The starting design is a nanobody set against a cadherin domain of human cadherin-related family member 1.

Target sequence: DSLYYVARIPENAPGGSSVVAVTAVDPDTGPWGEVKYSTYGTGADLFLIHPSTGLIYTQPWASLDAEATARYNFYVKAEDMEGKYSVAEVFITLLDVNDHPPQF

Starting nanobody: EVQLQASGGGFVQPGGSLRLSCAASGSTSNILYMGWFRQAPGKEREFVSAINSKDGGSSYYADSVKGRFTISRDNSKNTVYLQMNSLRAEDTATYYCAPTLFDRSGGPYMYWGQGTQVTVSS

In silico complex, binder last:
Amino acid sequence: DSLYYVARIPENAPGGSSVVAVTAVDPDTGPWGEVKYSTYGTGADLFLIHPSTGLIYTQPWASLDAEATARYNFYVKAEDMEGKYSVAEVFITLLDVNDHPPQF
Amino acid sequence: EVQLQASGGGFVQPGGSLRLSCAASGSTSNILYMGWFRQAPGKEREFVSAINSKDGGSSYYADSVKGRFTISRDNSKNTVYLQMNSLRAEDTATYYCAPTLFDRSGGPYMYWGQGTQVTVSS
């Protein structure tokens, strides 16, 4: 677990590609306590988070283009059963893909 | 195990309106997003709109439909709606709804139902 997370993915990553995992631990119940993850912020539109595991993926329908938008940031909220929560920030950079074949 | 019923298509004049419905049944508790996609003959299927099934209804739109289409949901009926206003001939297509789910390995996937035809012509 961290206050922020950083990831880099290729701009041509298929929809549904894994990006980064976030982890929050409820200090009252430890790692076995139930925490639900969600995202918010305008940068989150092309990503989704598994509500139980904290794994972040590109949306299955997402079309990423580093020339249009090379960086995204958004928030992840981790919430316990009592509604107490913490927030971390995620920063994602798209990498420009080099498709040139090697020459002989 | 999710079954989808898309309906509400029809024939409409330019400038008109239609409301599409997508009813989901079966194992719906794992649905994260419901999306609308469309496919015109000879073209690739394209994203239209999506709504988050778990939060207060955060919604997303393709640029070509922003301001004209509105997605909404009724969780008591497991139904998502697409209100389509100011329809244009370029909106003619078969419209599909598709949920986004996580499989047992944790990866996201989409599931396609049957489509409903929307025809916009004068």

Nothing here was measured: all structures and effects on binding are computed predictions. Residues are numbered sequentially along each chain, not by an antibody scheme.

In the binder's CDR3, Phe102 rests against target Leu48, Ile49, His50, Pro51 and Tyr57, while Gly106 makes a backbone hydrogen bond to that tyrosine. Binder Pro108 meets target Gly16, Tyr57 and Pro60, and binder Thr100 and Met110 also touch Pro60. The target's Trp61 lies against Met110 and the binder's framework residues Phe37 and Phe47. Binder Tyr33, in CDR1, contacts target Gln59, and framework Tyr60 contacts target Asp45.

Each variant is made from, and compared with, the best design so far, called the incumbent.

## Variant 1

Does Met110 to Gly, in CDR3, favour or disfavour binding to the target?

Result: It is predicted to favour binding, and this variant becomes the incumbent. Glycine gives up methionine's contacts with target Pro60 and Trp61. Binder Tyr33 trades target Gln59 for Trp61, binder Thr100 trades Pro60 for Leu48, binder Phe47 gains Pro60, and binder Phe37 loses Trp61. Removing the long side chain may let its neighbours settle more comfortably.

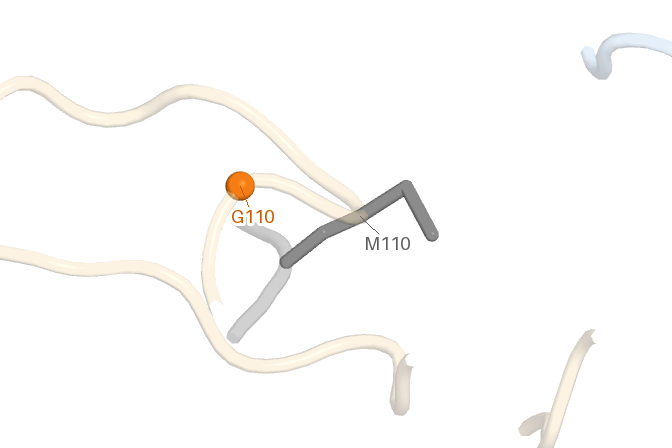
Met110 to Gly, with the old binder laid onto the new pose, the old side chain gray and the new residue orange; target residues, blue in close-ups, are too distant to be drawn here. Only one of the repeated predictions is pictured each time, with dashes for its possible hydrogen bonds; only those that persist from model to model count as bonds in the text.

## Variant 2

Tyr33 to Trp with Thr100 to Val: keep or toss, binding-wise?

Result: Toss; predicted binding worsens greatly. In the incumbent, both residues touch target Leu48, and Tyr33 also meets Trp61. Each substitution removes a hydroxyl, and tryptophan adds bulk, but the variant cannot be placed reliably on the target, so neither can be singled out.

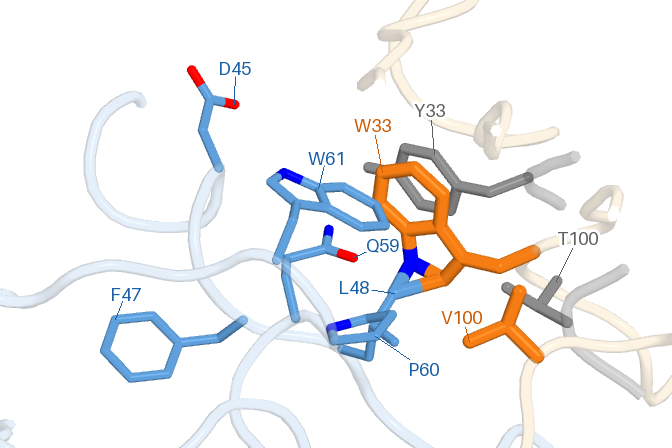
Tyr33 to Trp and Thr100 to Val, with target Asp45, Leu48, Gln59, Pro60 and Trp61.

## Variant 3

How would binding shift if the binder took on Leu32 to His, in CDR1?

Result: It would likely weaken, according to the model. Leucine only grazes target Leu48, and histidine finds no lasting partner. In this setting, the more polar side chain may sacrifice a small hydrophobic contact for nothing in return.

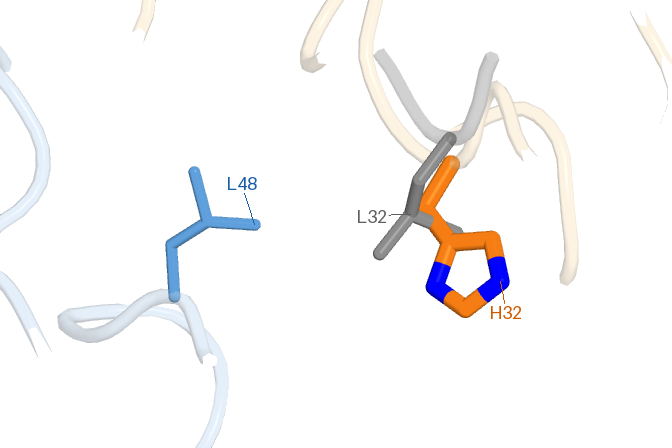
Leu32 to His, beside target Leu48.

## Variant 4

Do Tyr33 to Trp and Arg104 to Ser together favour or disfavour binding?

Result: They are predicted to disfavour it. Tryptophan keeps tyrosine's contact with target Trp61 but exchanges Leu48 for Asp45. The binder shifts, and its Phe102 also loses Leu48, so poorer burial of that leucine may be the cost. CDR3 position 104 has no stable target contact before or after, though an indirect effect remains possible.

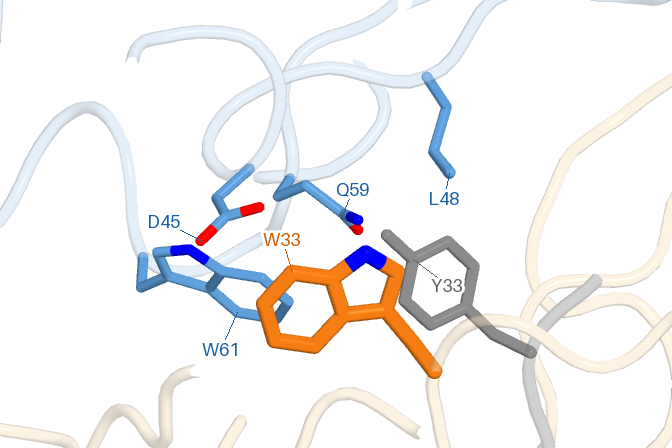
Tyr33 to Trp, with target Asp45, Leu48, Gln59 and Trp61.

## Variant 5

Phe102 to Arg with Gly107 to Tyr, both in CDR3: keep or toss?

Result: Toss; computed binding is far worse, and no dependable pose emerges. Phe102 covers target Leu48, His50, Pro51 and Tyr57 in the incumbent, a largely nonpolar patch that probably suits a charged arginine poorly. Tyrosine also adds a large ring where Gly107 merely brushes target Tyr57.

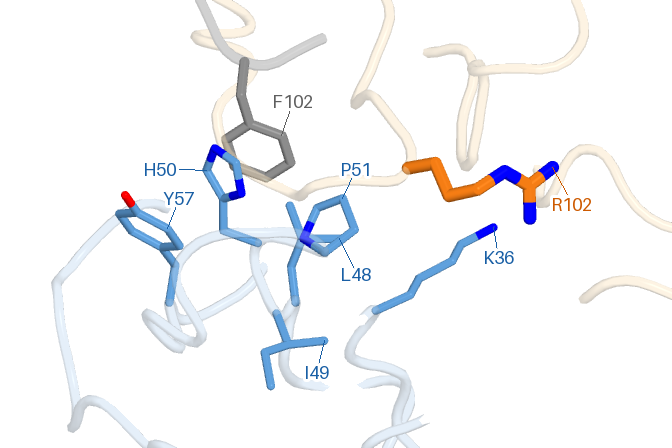
Phe102 to Arg, overlaid on the incumbent's pose, with target Leu48, His50, Pro51 and Tyr57.

## Variant 6

How would binding shift with Phe102 to Gly and Gly107 to Ala?

Result: It is expected to weaken sharply. Glycine removes the whole ring that covers the target patch around Leu48 and Pro51, while alanine adds a methyl near target Tyr57. The missing ring seems the likelier cause, but there is no trustworthy placement to confirm it.

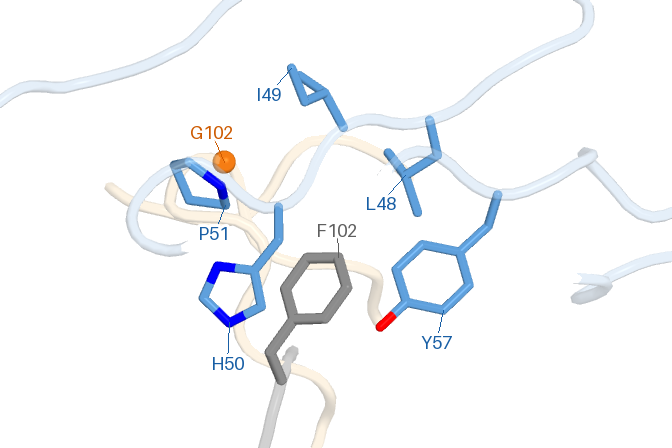
Phe102 to Gly, overlaid on the incumbent's pose, with target Leu48, Ile49, His50, Pro51 and Tyr57.

## Variant 7

Do Phe102 to Ile and Pro108 to Asn favour or disfavour binding?

Result: They strongly disfavour predicted binding, leaving the binder's position uncertain. Both original residues press against target Leu48 and Tyr57. Isoleucine is hydrophobic but lacks a flat aromatic face, and asparagine is polar and less constrained than proline. Either could loosen this cluster.

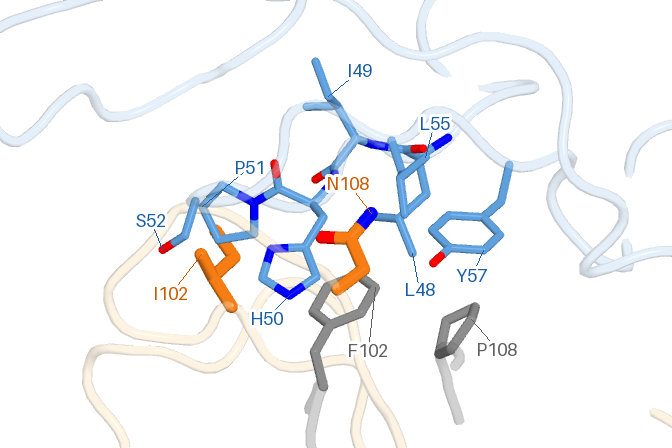
Phe102 to Ile and Pro108 to Asn, overlaid on the incumbent's pose, with target Leu48, His50, Pro51 and Tyr57.

## Variant 8

Phe102 to Tyr with Pro108 to Val: keep or toss?

Result: Toss; modelled binding worsens greatly. The incumbent's packing around target Leu48 and Tyr57 gives way to no convincing arrangement. An aromatic ring and a small nonpolar side chain are both retained, which suggests that exact shape or loop geometry matters here.

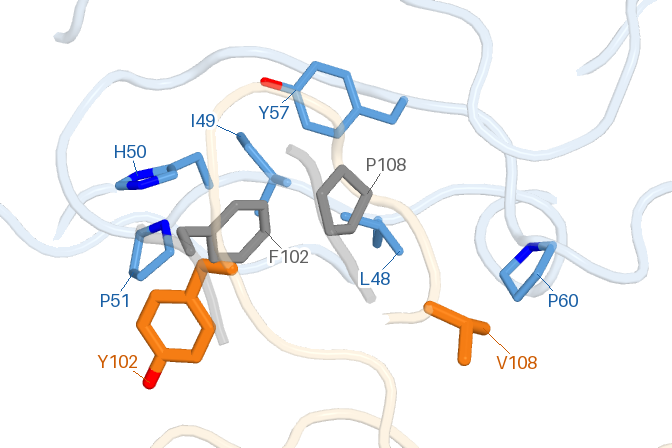
Phe102 to Tyr and Pro108 to Val, with target Leu48, His50, Pro51, Tyr57 and Pro60.

## Variant 9

How would binding respond to Tyr33 to Arg and Pro108 to Lys?

Result: It is predicted to become much weaker. Two rings that between them contact target Leu48, Tyr57 and Trp61 become flexible, positively charged chains. Burying charge there is probably costly, though the modelled complex is too uncertain to show new contacts.

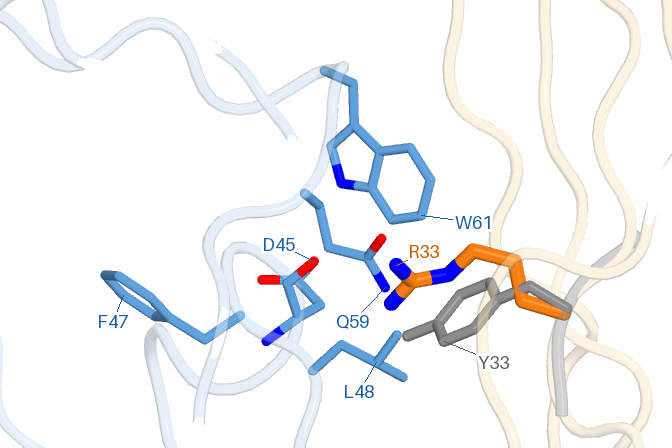
Tyr33 to Arg, overlaid on the incumbent's pose, with target Asp45, Leu48, Gln59 and Trp61.

## Variant 10

Is binding favoured or disfavoured by Tyr33 to Met with Gly106 to Ala?

Result: It is heavily disfavoured in the prediction, with no reliable pose. Methionine removes the aromatic ring beside target Leu48 and Trp61. Alanine restricts the backbone where Gly106 hydrogen-bonds to target Tyr57. Either change could be responsible.

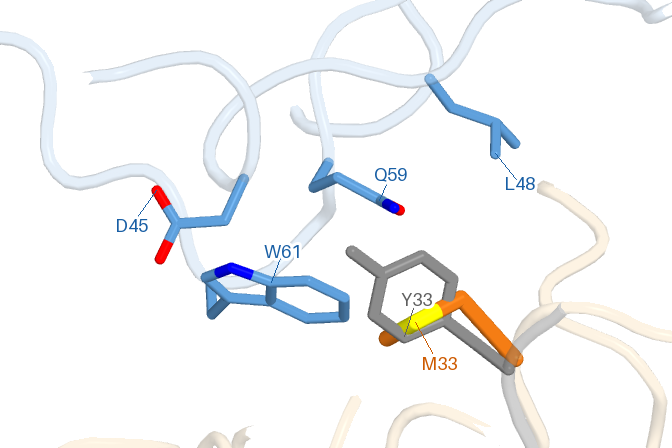
Tyr33 to Met, overlaid on the incumbent's pose, with target Asp45, Leu48, Gln59 and Trp61.

## Variant 11

Gly107 to Val with Gly110 to Leu: keep or toss?

Result: Keep; predicted binding improves, and both substitutions enter the incumbent. Leu110 packs against target Pro60, where glycine had no lasting contact. Val107 still skims target Tyr57 and now also Gly16.

As the binder shifts, its Phe37, Tyr60 and Thr100 gain target Trp61, Leu46 and Pro60, respectively. Binder Tyr33 loses Trp61, binder Phe47 loses Pro60, and binder Tyr60 loses a hydrogen bond to target Asp45. The new nonpolar packing plausibly outweighs these losses, but neither substitution can be credited alone.

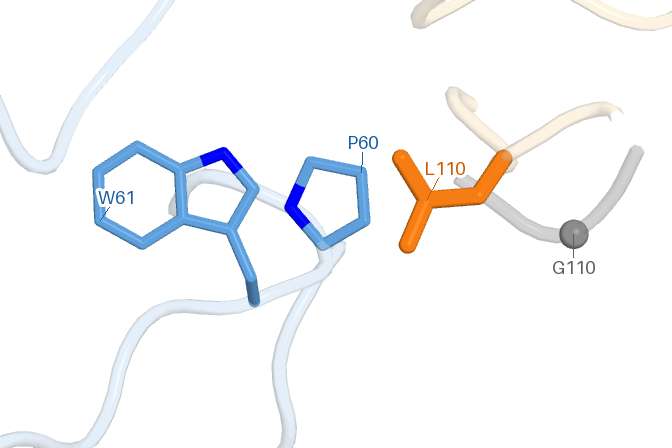
Gly110 to Leu, with the old binder laid onto the new pose, beside target Pro60 and Trp61.

## Variant 12

How would binding shift with Leu32 to Tyr and Phe102 to Leu?

Result: It is expected to weaken greatly, and the binder cannot be positioned with confidence. Leucine may be too small or too branched to replace Phe102 against target Leu48, His50, Pro51 and Tyr57. Tyrosine might also crowd the spot where Leu32 lightly touches target Leu48, Ile49 and Pro51.

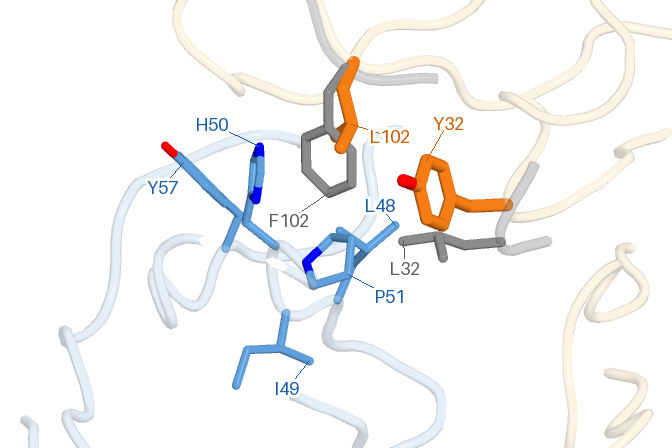
Leu32 to Tyr and Phe102 to Leu, with target Leu48, Ile49, His50, Pro51 and Tyr57.

## Variant 13

Do Tyr109 to Leu and Leu110 to Ser, in CDR3, favour or disfavour binding?

Result: They strongly disfavour computed binding, and no clear pose results. Leu110 rests on target Pro60 in the incumbent, while Tyr109 only grazes it. Small, polar serine may cover that proline poorly, but glycine was tolerated at 110 earlier, so losing Tyr109 could matter too.

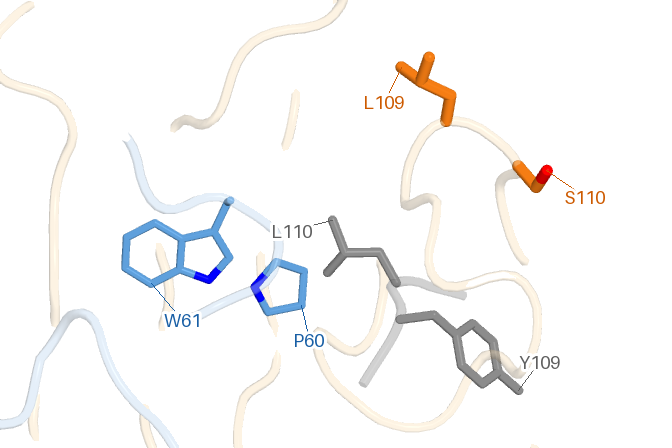
Tyr109 to Leu and Leu110 to Ser, overlaid on the incumbent's pose, with target Pro60 and Trp61.

## Variant 14

Tyr33 to Glu with Gly106 to Asn: keep or toss?

Result: Toss; predicted binding is far worse. Glu33 replaces tyrosine's packing against target Leu48 and Gln59 with a hydrogen bond to Gln59. Asn106 retains the backbone bond to target Tyr57 and adds packing and a hydrogen bond to His50. Binder Pro108 gains target Gly16, but binder Phe102 loses Pro51. The new polar bonds probably fail to repay the lost packing and the cost of shedding water.

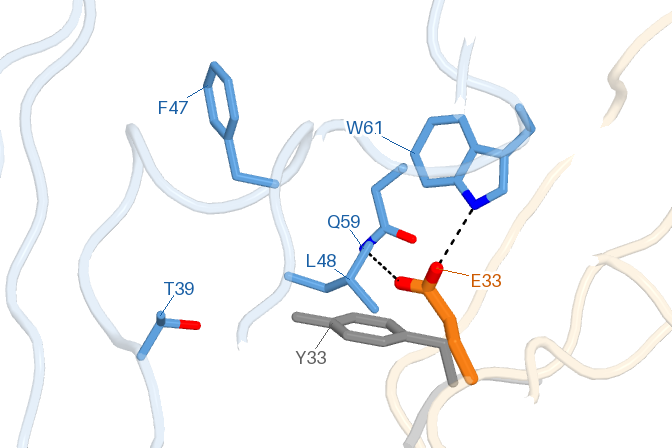
Tyr33 to Glu, with target Leu48, Gln59 and Trp61.

## Variant 15

How would binding change if the binder took on Phe102 to Tyr and Val107 to Leu?

Result: It would likely weaken severely, by the model's estimate. Tyrosine brings a hydroxyl to the target patch around His50 and Pro51, and leucine enlarges a residue that only skims target Gly16 and Tyr57. Without a credible pose, contacts cannot separate the two effects.

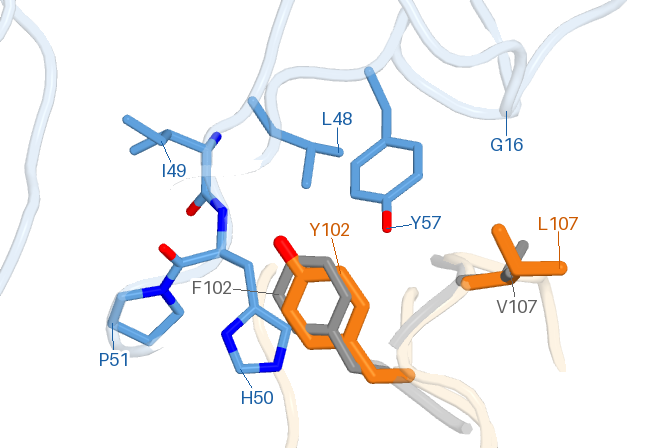
Phe102 to Tyr and Val107 to Leu, with target Gly16, Leu48, His50, Pro51 and Tyr57.

## Variant 16

Do Gly106 to Asn and Pro108 to Phe favour or disfavour binding?

Result: They are predicted to disfavour it greatly, and the docking is unresolved. In the incumbent, Gly106 hydrogen-bonds to target Tyr57, and Pro108 lies against that tyrosine and Leu48. Replacing both a flexible glycine and a rigid proline may distort the loop that presents these contacts.

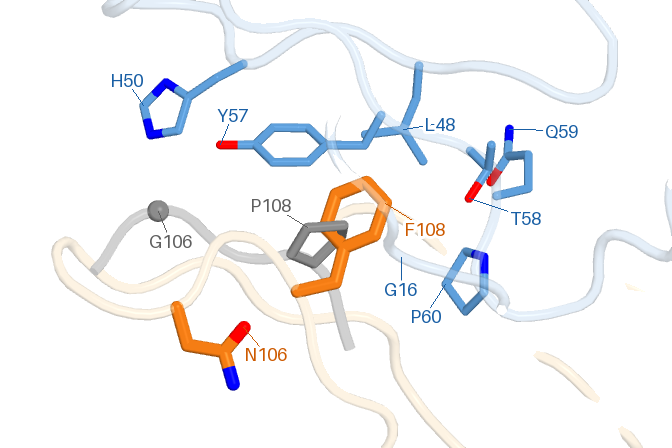
Gly106 to Asn and Pro108 to Phe, with target Gly16, Leu48, His50, Tyr57 and Pro60.

## Variant 17

Phe102 to Tyr on its own: keep or toss?

Result: Toss; modelled binding worsens sharply. Tyrosine hydrogen-bonds to the backbone of target Ile49 and still touches His50, but no longer packs against Leu48, Pro51 or Tyr57. Binder Pro108 gains target Pro60. Satisfying the hydroxyl appears to draw the ring from its nonpolar seat, which could also contribute to the outcomes of variants 8 and 15.

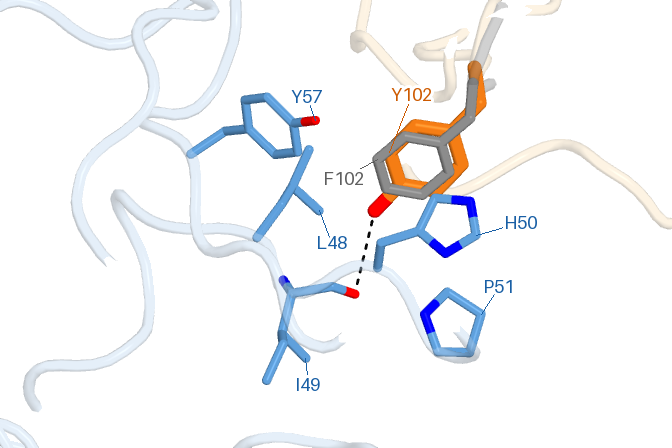
Phe102 to Tyr, with target Leu48, Ile49, His50, Pro51 and Tyr57.

## Variant 18

How would binding shift with Leu32 to His and Tyr33 to Trp?

Result: It is predicted to strengthen, and both substitutions are kept. His32 packs against target Pro51, where leucine only brushed Leu48, Ile49 and Pro51. Trp33 gives up target Leu48, keeps Gln59 and reaches Asp45 and Trp61 with its broader ring. Binder Pro108 also gains target Pro60.

His32 fared worse alone in variant 3, as did the pairs containing Trp33 in variants 2 and 4. The neighbours may need each other, or the shifted pose that came with Val107 and Leu110.

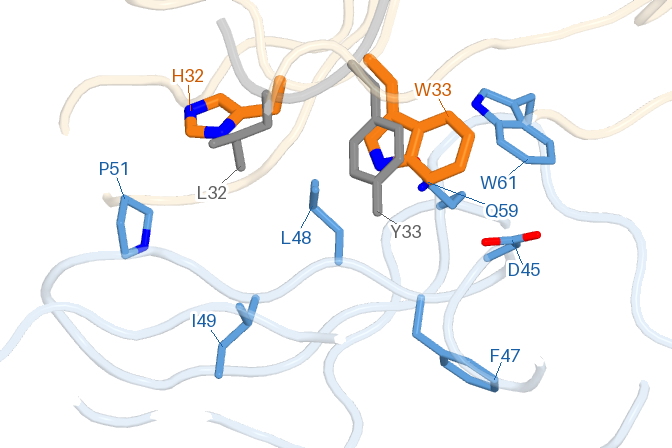
Leu32 to His and Tyr33 to Trp, with target Asp45, Leu48, Pro51, Gln59 and Trp61.

## What the target wants

The best design overall is variant 18: EVQLQASGGGFVQPGGSLRLSCAASGSTSNIHWMGWFRQAPGKEREFVSAINSKDGGSSYYADSVKGRFTISRDNSKNTVYLQMNSLRAEDTATYYCAPTLFDRSGVPYLYWGQGTQVTVSS

It differs from the start by Leu32 to His, Tyr33 to Trp, Gly107 to Val and Met110 to Leu. Its predicted binding is far better, and its interface is modelled with confidence.

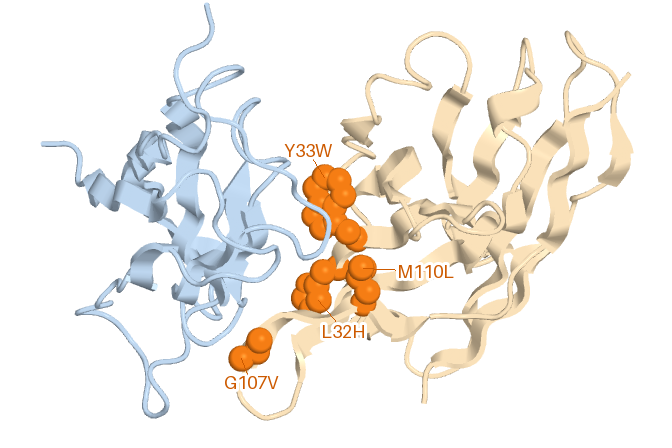
The whole final complex, with the target pale blue, the binder pale orange and side chains that differ from the start as orange spheres.

The predictions favour phenylalanine at binder position 102, against target Leu48, His50, Pro51 and Tyr57; even an added hydroxyl is costly. They also support keeping binder Gly106 for its backbone bond to target Tyr57, and Pro108 against target Leu48, Tyr57 and Pro60, although both were changed only in paired substitutions.

Around target Pro60 and Trp61, they favour mostly nonpolar and aromatic cover. Binder Thr100 and Leu110 meet the proline, while binder Trp33, Phe37, Phe47, Ala50 and Tyr60 surround the tryptophan. Binder His32, against target Pro51, is favoured in combination with Trp33, Val107 and Leu110.

The predictions argue against charged replacements at binder positions 33, 102 and 108, against giving up the aromatic rings at 33 and 102, and against trading broad packing for extra hydrogen bonds.